Side-chain changes in a minibinder against a DUF4399 domain-containing protein

The surface covered by the binder combines several strands and neighbouring loops of the target, a DUF4399 domain-containing protein from Limnohabitans sp. The 70-residue binder meets it with two helices. All structures and binding outcomes described here are computational estimates, and none has been measured.

Target sequence: MMNISAATVLLAATGFASTALAQTGSVKLVSPIDGAMLDAPGPIQVVYEVVSGPKVDHVHLYVDGKETAVLREARGTHNLKPLSSGAHEVCIKAVTRAHVPTGLEQCNKITVQ

Starting binder: NPDMTVEEELRSYLRLRRAWTTQRIRKLQQELARMEAAGEGSAGNPAYREAVRKLQVAQRDRRSVVAQLA

The two are predicted to dock like this:
């Protein structure tokens, strides 16, 4: 009886894990970070990144619940107008190509002093 | 590498803000020193208290920027 070591067949390292499945899209508000304490006279720049998906086309920028910009690039920066002293909320909210909210968003709370 | 642009823009902004907060701190420290030398450096002086508060804010801002750059 001959034992043939078929262990060599087990070395077929199939790269099935190489397929990336980014199906829904994502948004990232890179700066200002959540909880940032910002000196009021200083320049404030929003840095953002959007990964598009079937419904996610681009983002709208909100400051304190007011839309202040439409950001059509997948990533980039936006200079904020000067903010009053106090607490502020900066959000990016993903929309469809038709500007319909998707519910995907990131909001950071900051303090300008 | 497509993500380097976002990272490069973030670091460029953070370096700008580090420079800005450094100068801001220097100016506030000089103002506090002037008030102290003039006999105006007391808790009863609203301008002195406000300059101290602003210095603390600027210092916290700079520390956060430096931490993000590390």
């Amino acid at each position: 009886m001959m034992n043939i070591s078929a262990a060599t067949v087990l070395l077929a390292a199939t790269g099935f894990a190489s397929t990336a499945l980014a199906q829904t899209g994502s948004v990232k508000l890179v700066s200002p970070i959540d909880g940032a304490m910002l000196d009021a006279p200083g320049p404030i720049q929003v840095v953002y990144e959007v990964v598009s998906g079937p419904k996610v086309d681009h983002v709208h920028l909100y400051v304190d619940g007011k839309e202040t910009a439409v950001l059509r690039e997948a990533r980039g920066t936006h200079n904020l107008k000067p903010l009053s002293s106090g607490a502020h909320e900066v959000c990016i909210k993903a929309v469809t190509r038709a500007h319909v909210p998707t519910g995907l968003e990131q909001c950071n709370k900051i303090t300008v002093q | 590498n497509p993500d380097m642009t976002v990272e490069e823009e973030l670091r460029s902004y953070l370096r700008l803000r580090r420079a800005w907060t450094t100068q801001r701190i220097r100016k506030l420290q000089q103002e506090l020193a002037r008030m102290e030398a003039a006999g105006e450096g007391s808790a009863g002086n609203p301008a002195y208290r406000e300059a101290v508060r602003k210095l603390q804010v600027a210092q916290r801002d700079r520390r956060s920027v430096v931490a993000q750059l590390a």

In the starting model, binder helix 1 runs from the target strands bearing V30, V47, R75 and T77 to the target loop spanning D39 to I44. Helix 2 lies along target I33 and M37 to D39, and reaches Q113. Each trial makes one change to the incumbent, the best design so far, and is compared with it.

Trial 1. D3A leaves predicted binding about the same. The position lies in a loop ahead of helix 1, where neither aspartate nor alanine keeps in contact with the target, so the negative charge appears dispensable. The starting design remains the incumbent.

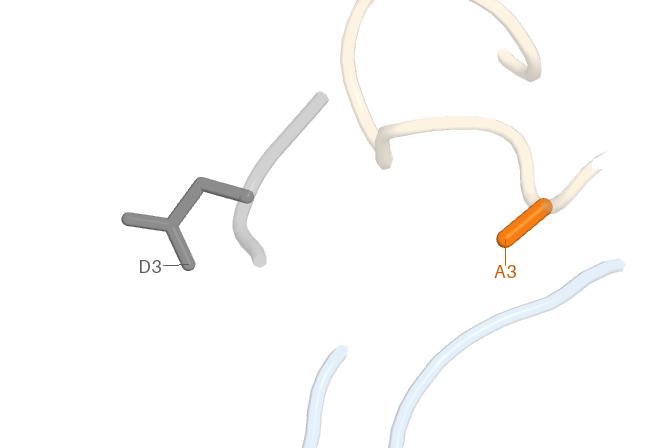
D3A, with the old binder overlaid on the new pose and no target residue near enough to draw; close-ups show the old side chain in gray, the new in orange and target residues in blue. Only one of the repeated predictions is pictured each time, with dashes for its possible hydrogen bonds; the text goes by what most predictions agree on, which may be fewer bonds.

Trial 2. V6F is expected to hurt binding greatly. V6, near the start of helix 1, rests against target R75, whereas the phenylalanine variant cannot be placed reliably on the target. The ring may be too bulky for the space between helix and strands. Valine is retained.

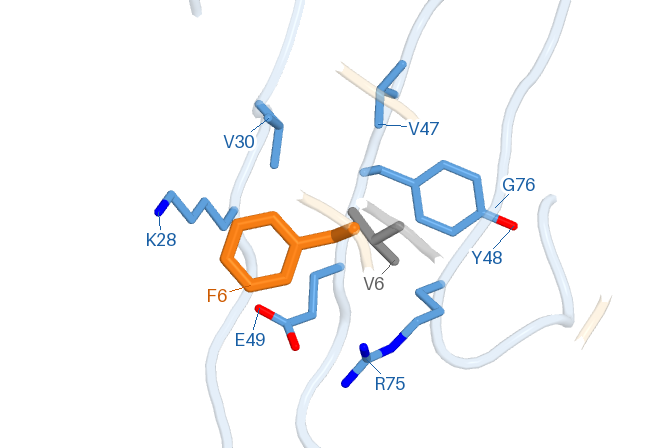
V6F beside target V30, V47, Y48, E49 and R75.

Trial 3. L10R gives a far poorer predicted binder. One turn further along helix 1, L10 sits against target V30 and V47, and with arginine the model finds no convincing binding arrangement. A long, charged side chain is probably a poor partner for these valines, which offer nothing to offset its loss of water. The change is dropped.

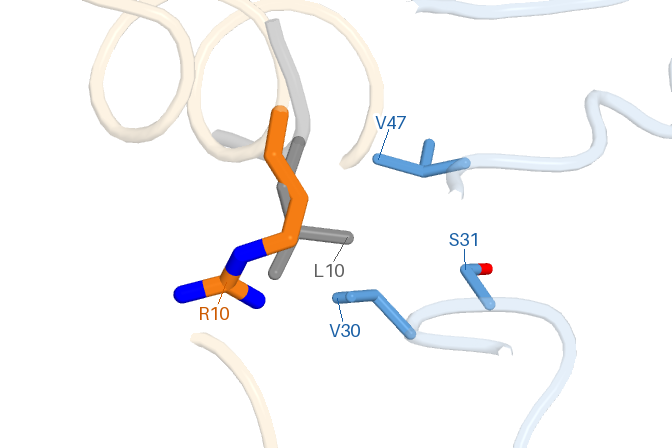
L10R, overlaid on the earlier design's pose, with target V30, S31 and V47.

Trial 4. E9M is expected to enhance affinity substantially. The glutamate, on helix 1, touches only target T77 and makes no salt bridge with nearby R75. Methionine lies across target R75, G76 and T77. Its flexible, nonpolar chain plausibly suits the flat patch left by the glycine and the hydrocarbon parts of the flanking residues, and it has no charge to bury. Binder L10 loses contact with target V47 but keeps V30. The E9M design becomes the incumbent.

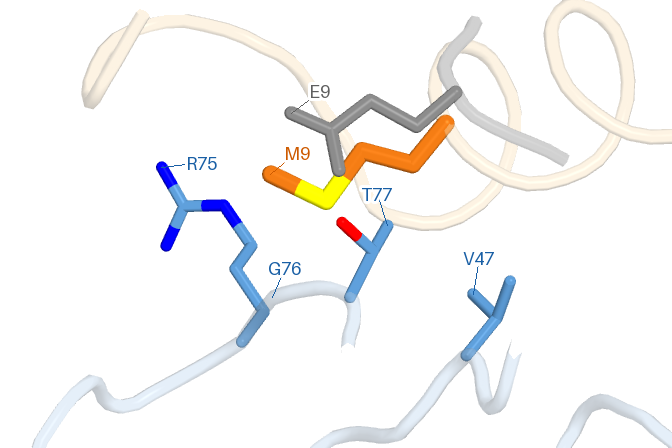
E9M with target V47, R75, G76 and T77.

Trial 5. R17S makes the modelled interaction much weaker. From the middle of helix 1, R17 hydrogen-bonds to the backbone of target D39 and P43 and leans on G42. The serine variant has no dependable placement. Arginine can donate hydrogen bonds to separate backbone carbonyls at once, and serine is presumably too short to span the loop in this way. Arginine stays.

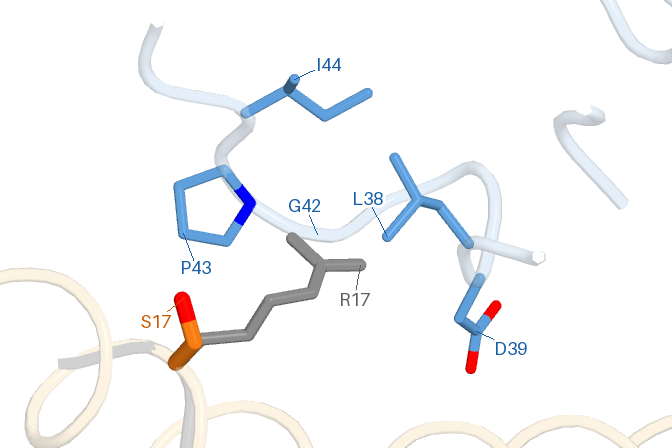
R17S, overlaid on the earlier design's pose, with target L38, D39, G42, P43 and I44.

Trial 6. E31R is predicted to be tolerated, with no clear gain or loss. Neither side chain at this helix 1 position makes a lasting contact with the target, which may explain why even a charge reversal has so little effect. The incumbent is unchanged.

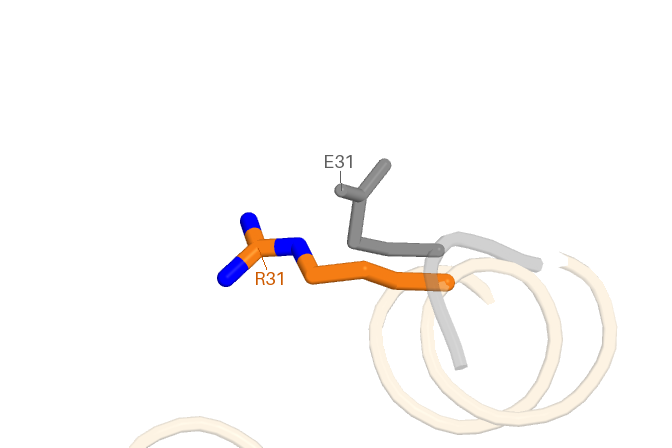
E31R, with no target residue close enough to be drawn.

Trial 7. Q68A is expected to reduce affinity. Q68, near the end of helix 2, lies against target I33, and alanine no longer reaches it. On helix 1, binder Y13 also loses its hydrogen bond to the backbone of target Q45. The glutamine may therefore help to seat the whole binder as well as covering a nonpolar residue, and it is kept.

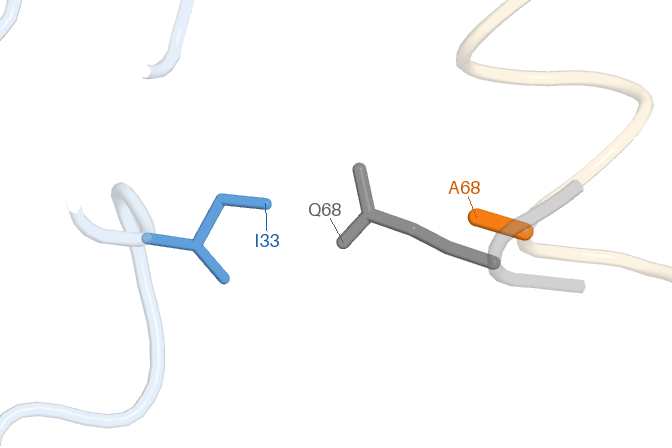
Q68A next to target I33.

Trial 8. D61E is predicted to be severely damaging. Like the aspartate, the glutamate on helix 2 touches target L38 and hydrogen-bonds to the backbone of D39, so its own contacts do not explain the result. Elsewhere, binder W20 loses target D39, binder R24 loses P41 and binder Q68 loses I33, while binder V6 gains contact with target R75. One reading is that the extra methylene preserves the hydrogen bond only by shifting the binder. The change is set aside.

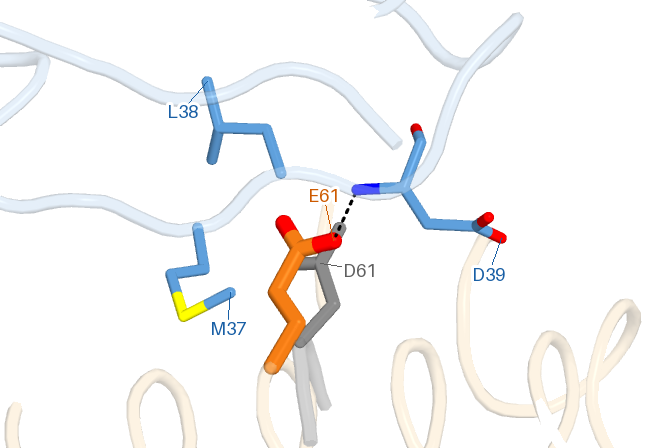
D61E with target M37, L38 and D39.

Trial 9. Y13F is a much poorer predicted binder. Y13, on helix 1, rests on target I44 and Q45 and hydrogen-bonds to the backbone of P43 and Q45. With phenylalanine, the binder's position on the target becomes uncertain. Since the change removes only the hydroxyl, the likely cause is the loss of hydrogen bonding where the target loop enters a strand. Tyrosine remains.

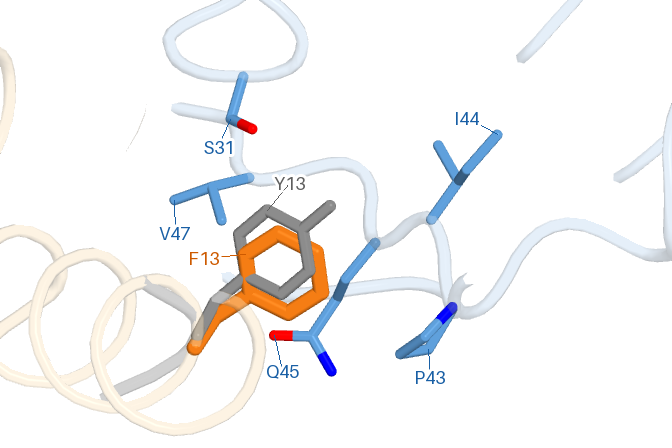
Y13F, overlaid on the earlier design's pose, with target P43, I44, Q45 and V47.

Trial 10. V6S weakens the modelled interaction. In the present incumbent, binder V6 lies against target V30 and E49. Serine stays in touch with E49 and hydrogen-bonds to it, but gives up V30. The new polar bond apparently does not repay the lost nonpolar contact, and the change is not adopted.

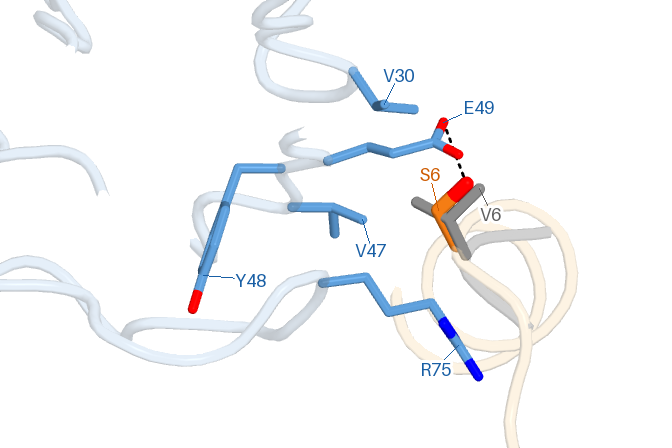
V6S among target V30, V47, Y48, E49 and R75.

Trial 11. V6K is expected to reduce affinity sharply. Lysine could in principle pair with target E49, but the valine's contacts with V30 and E49 give way to a complex that cannot be modelled with confidence. Together with the phenylalanine and serine results, this suggests a site suited to a side chain that is both small and nonpolar. The incumbent keeps V6.

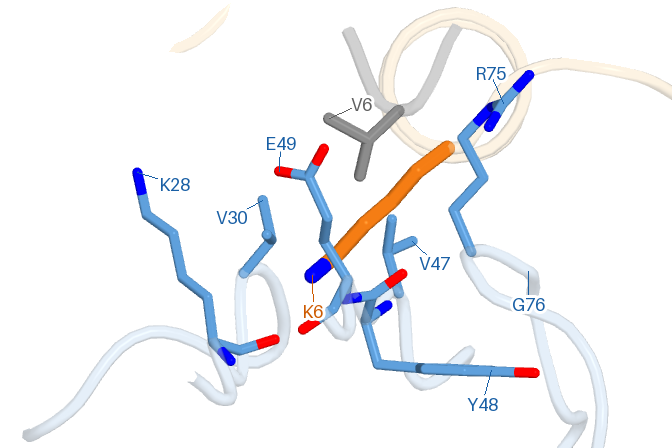
V6K, overlaid on the earlier design's pose, with target K28, V30, V47, E49 and R75.

Trial 12. V57I has no appreciable effect on predicted affinity. Isoleucine on helix 2 meets the same target residues as valine, D39 and Q113, so there seems to be room for an extra carbon but no reward for it. Binder R24 loses contact with target P41, and binder D61 with target L38, at no evident net cost. The incumbent stands.

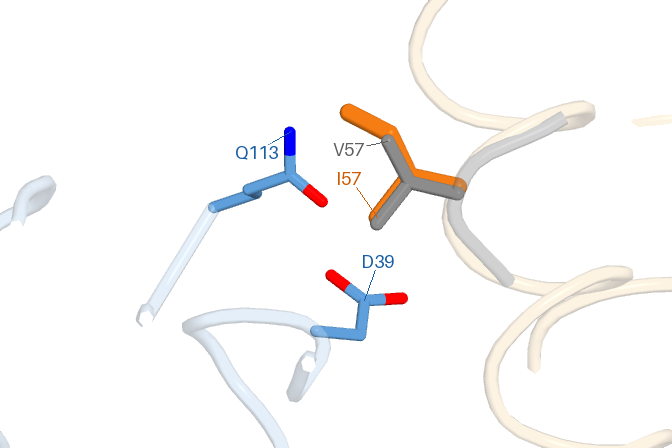
V57I with target D39 and Q113.

Trial 13. L10Y is predicted to be highly damaging. The leucine rests on target V30, while the tyrosine variant settles into no trustworthy arrangement. Although its ring is largely nonpolar, tyrosine is longer and more rigid and ends in a hydroxyl, any of which could disturb the fit against the strand. The change is discarded.

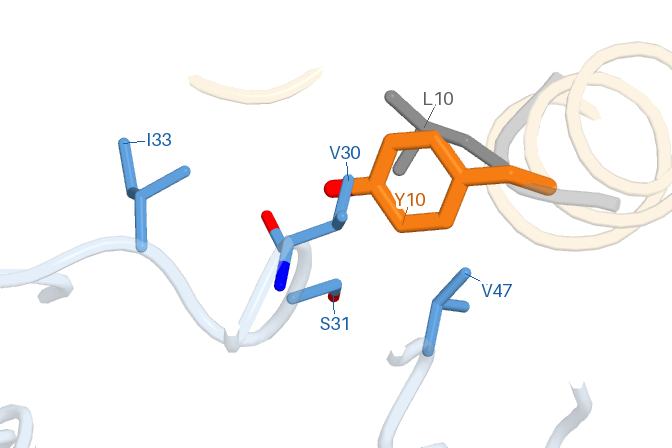
L10Y, overlaid on the earlier design's pose, with target V30, S31, I33 and V47.

Trial 14. L10E makes the modelled interaction far weaker. Glutamate replaces the leucine that contacts target V30, and again the binder cannot be positioned reliably. It is close to leucine in size, so burial of its charge is a likelier problem than bulk. The arginine, tyrosine and glutamate results all fit a preference for a medium-sized aliphatic residue, and L10 stays.

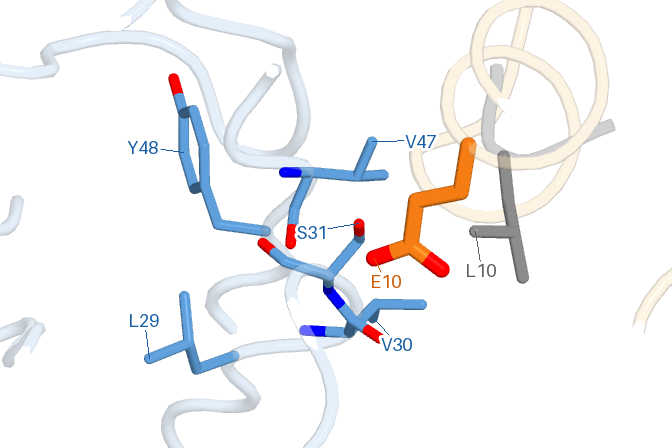
L10E, overlaid on the earlier design's pose, with target V30, S31, V47 and Y48.

Trial 15. W20Y is expected to hurt binding. W20, on helix 1, covers target D39, P41, G42 and P43. Tyrosine keeps these contacts and adds hydrogen bonds to D39 and to the backbone of A40 and G42, while binder R24 loses target P41. The longer set of contacts does not account for the poorer outcome. Possibly the broad indole covers the proline-rich loop better, and the new bonds merely replace ones made with water. Tryptophan is retained.

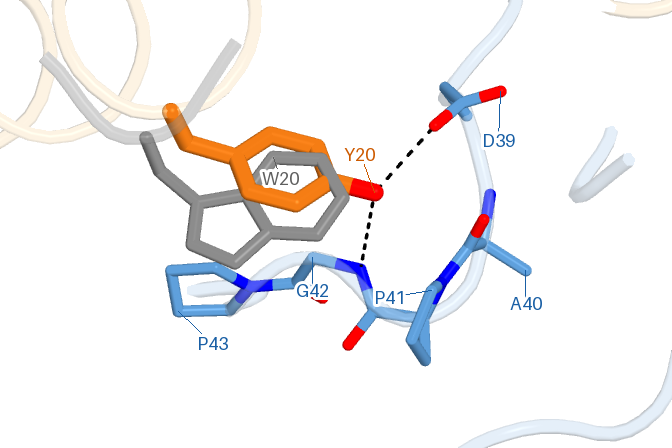
W20Y against target D39, A40, P41, G42 and P43.

Trial 16. Q68I yields a far poorer predicted binder. Isoleucine might seem a natural partner for target I33, yet it fails to keep the glutamine's contact there. As with alanine, binder Y13 loses its hydrogen bond to the backbone of target Q45, and now binder R60 and D61 also lose their contacts with target M37 and L38, respectively. Both replacements suggest that glutamine's reach matters, and the wider disruption may explain the larger penalty here. Q68 remains.

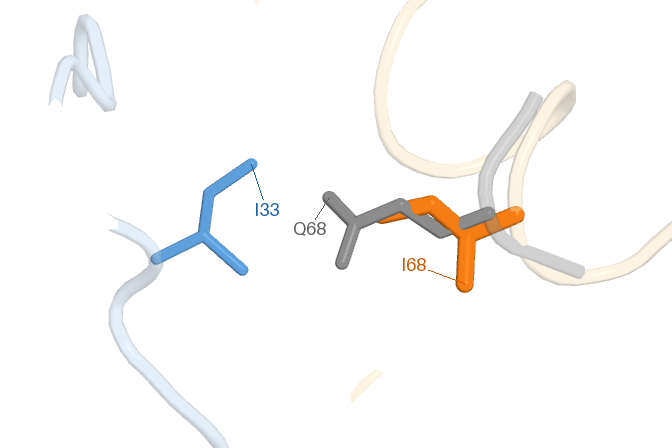
Q68I next to target I33.

Trial 17. L16Q is predicted to be advantageous. L16, on helix 1, only grazes target P43, and glutamine makes no persistent contact with the target, so the contacts do not explain the gain. A polar residue with good helix propensity may simply suit this position at the rim of the interface better than leucine. The design carrying E9M and L16Q becomes the incumbent.

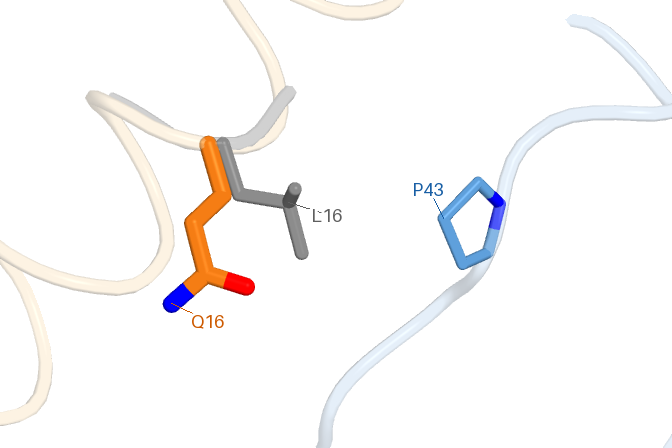
L16Q near target P43.

Trial 18. R17H is expected to reduce affinity. Histidine keeps the arginine's hydrogen bond to the backbone of target P43 but loses the bond to D39 and the contact with G42. Binder Y13 also loses its contact with target I44 and its bond to the backbone of Q45. Histidine does part of the arginine's job, consistent with a milder penalty than serine incurs, but seems too short to bridge the loop. The change is not kept.

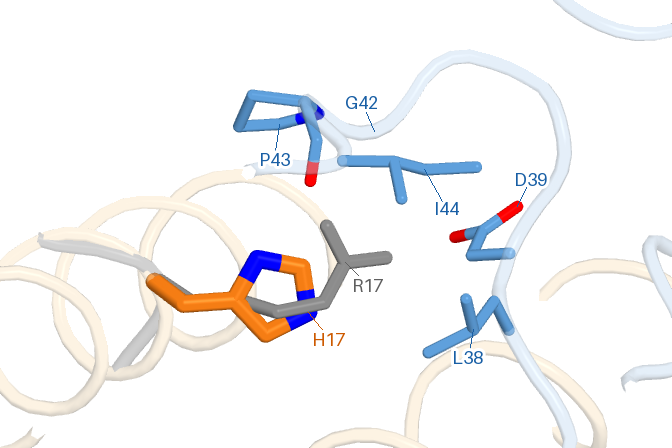
R17H with target L38, D39, G42, P43 and I44.

Trial 19. R24Q makes the modelled interaction weaker. R24, on helix 1, forms a salt bridge with target D39 and lies against P41, whereas the neutral, shorter glutamine only brushes D39. A new contact between binder R17 and target L38 does not compensate. The salt bridge is probably the main loss, since the P41 contact also disappears in trial 12 without a clear penalty. Arginine is retained.

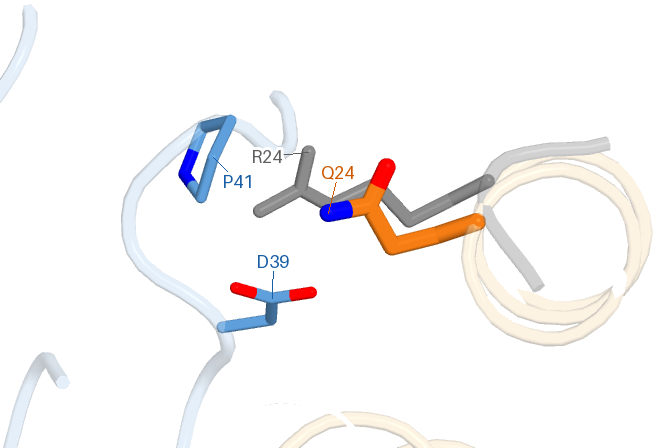
R24Q with target D39 and P41.

The best design overall carries E9M and L16Q. It is a far better predicted binder than the starting design, and its interface is modelled with confidence.

Final binder: NPDMTVEEMLRSYLRQRRAWTTQRIRKLQQELARMEAAGEGSAGNPAYREAVRKLQVAQRDRRSVVAQLA

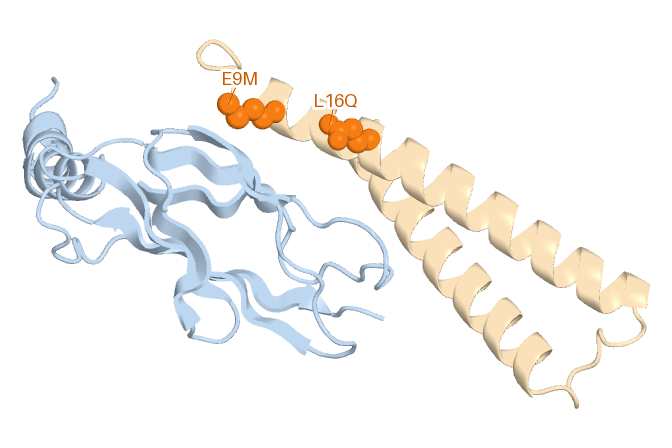
The final complex, with the target in pale blue, the binder in pale orange and the side chains that differ from the start as orange spheres.

On the target's strands, the predictions favor nonpolar side chains of well-matched size from helix 1: a small valine at binder position 6 against target V30 and E49, a flexible methionine at 9 across target R75 to T77, and leucine at 10 against target V30. Charged residues are disfavored at all three positions, as are aromatic rings at 6 and 10 and serine at 6.

Along the target segment from M37 to Q45, the predictions favor side chains that reach its backbone or cover its loop. On the binder, these are Y13 with its hydroxyl, the long hydrogen-bond donor R17, the broad ring of W20 and the short carboxylate of D61, together with R24 to pair with target D39. Glutamine is preferred at binder position 68 beside target I33 and, less explicably, at 16 on the rim. The changes tried at binder positions 3, 31 and 57 make little predicted difference. The models argue against shortening the arginines, against assuming that conservative changes such as Y13F and D61E are safe, and against giving up nonpolar coverage for the sake of an extra hydrogen bond.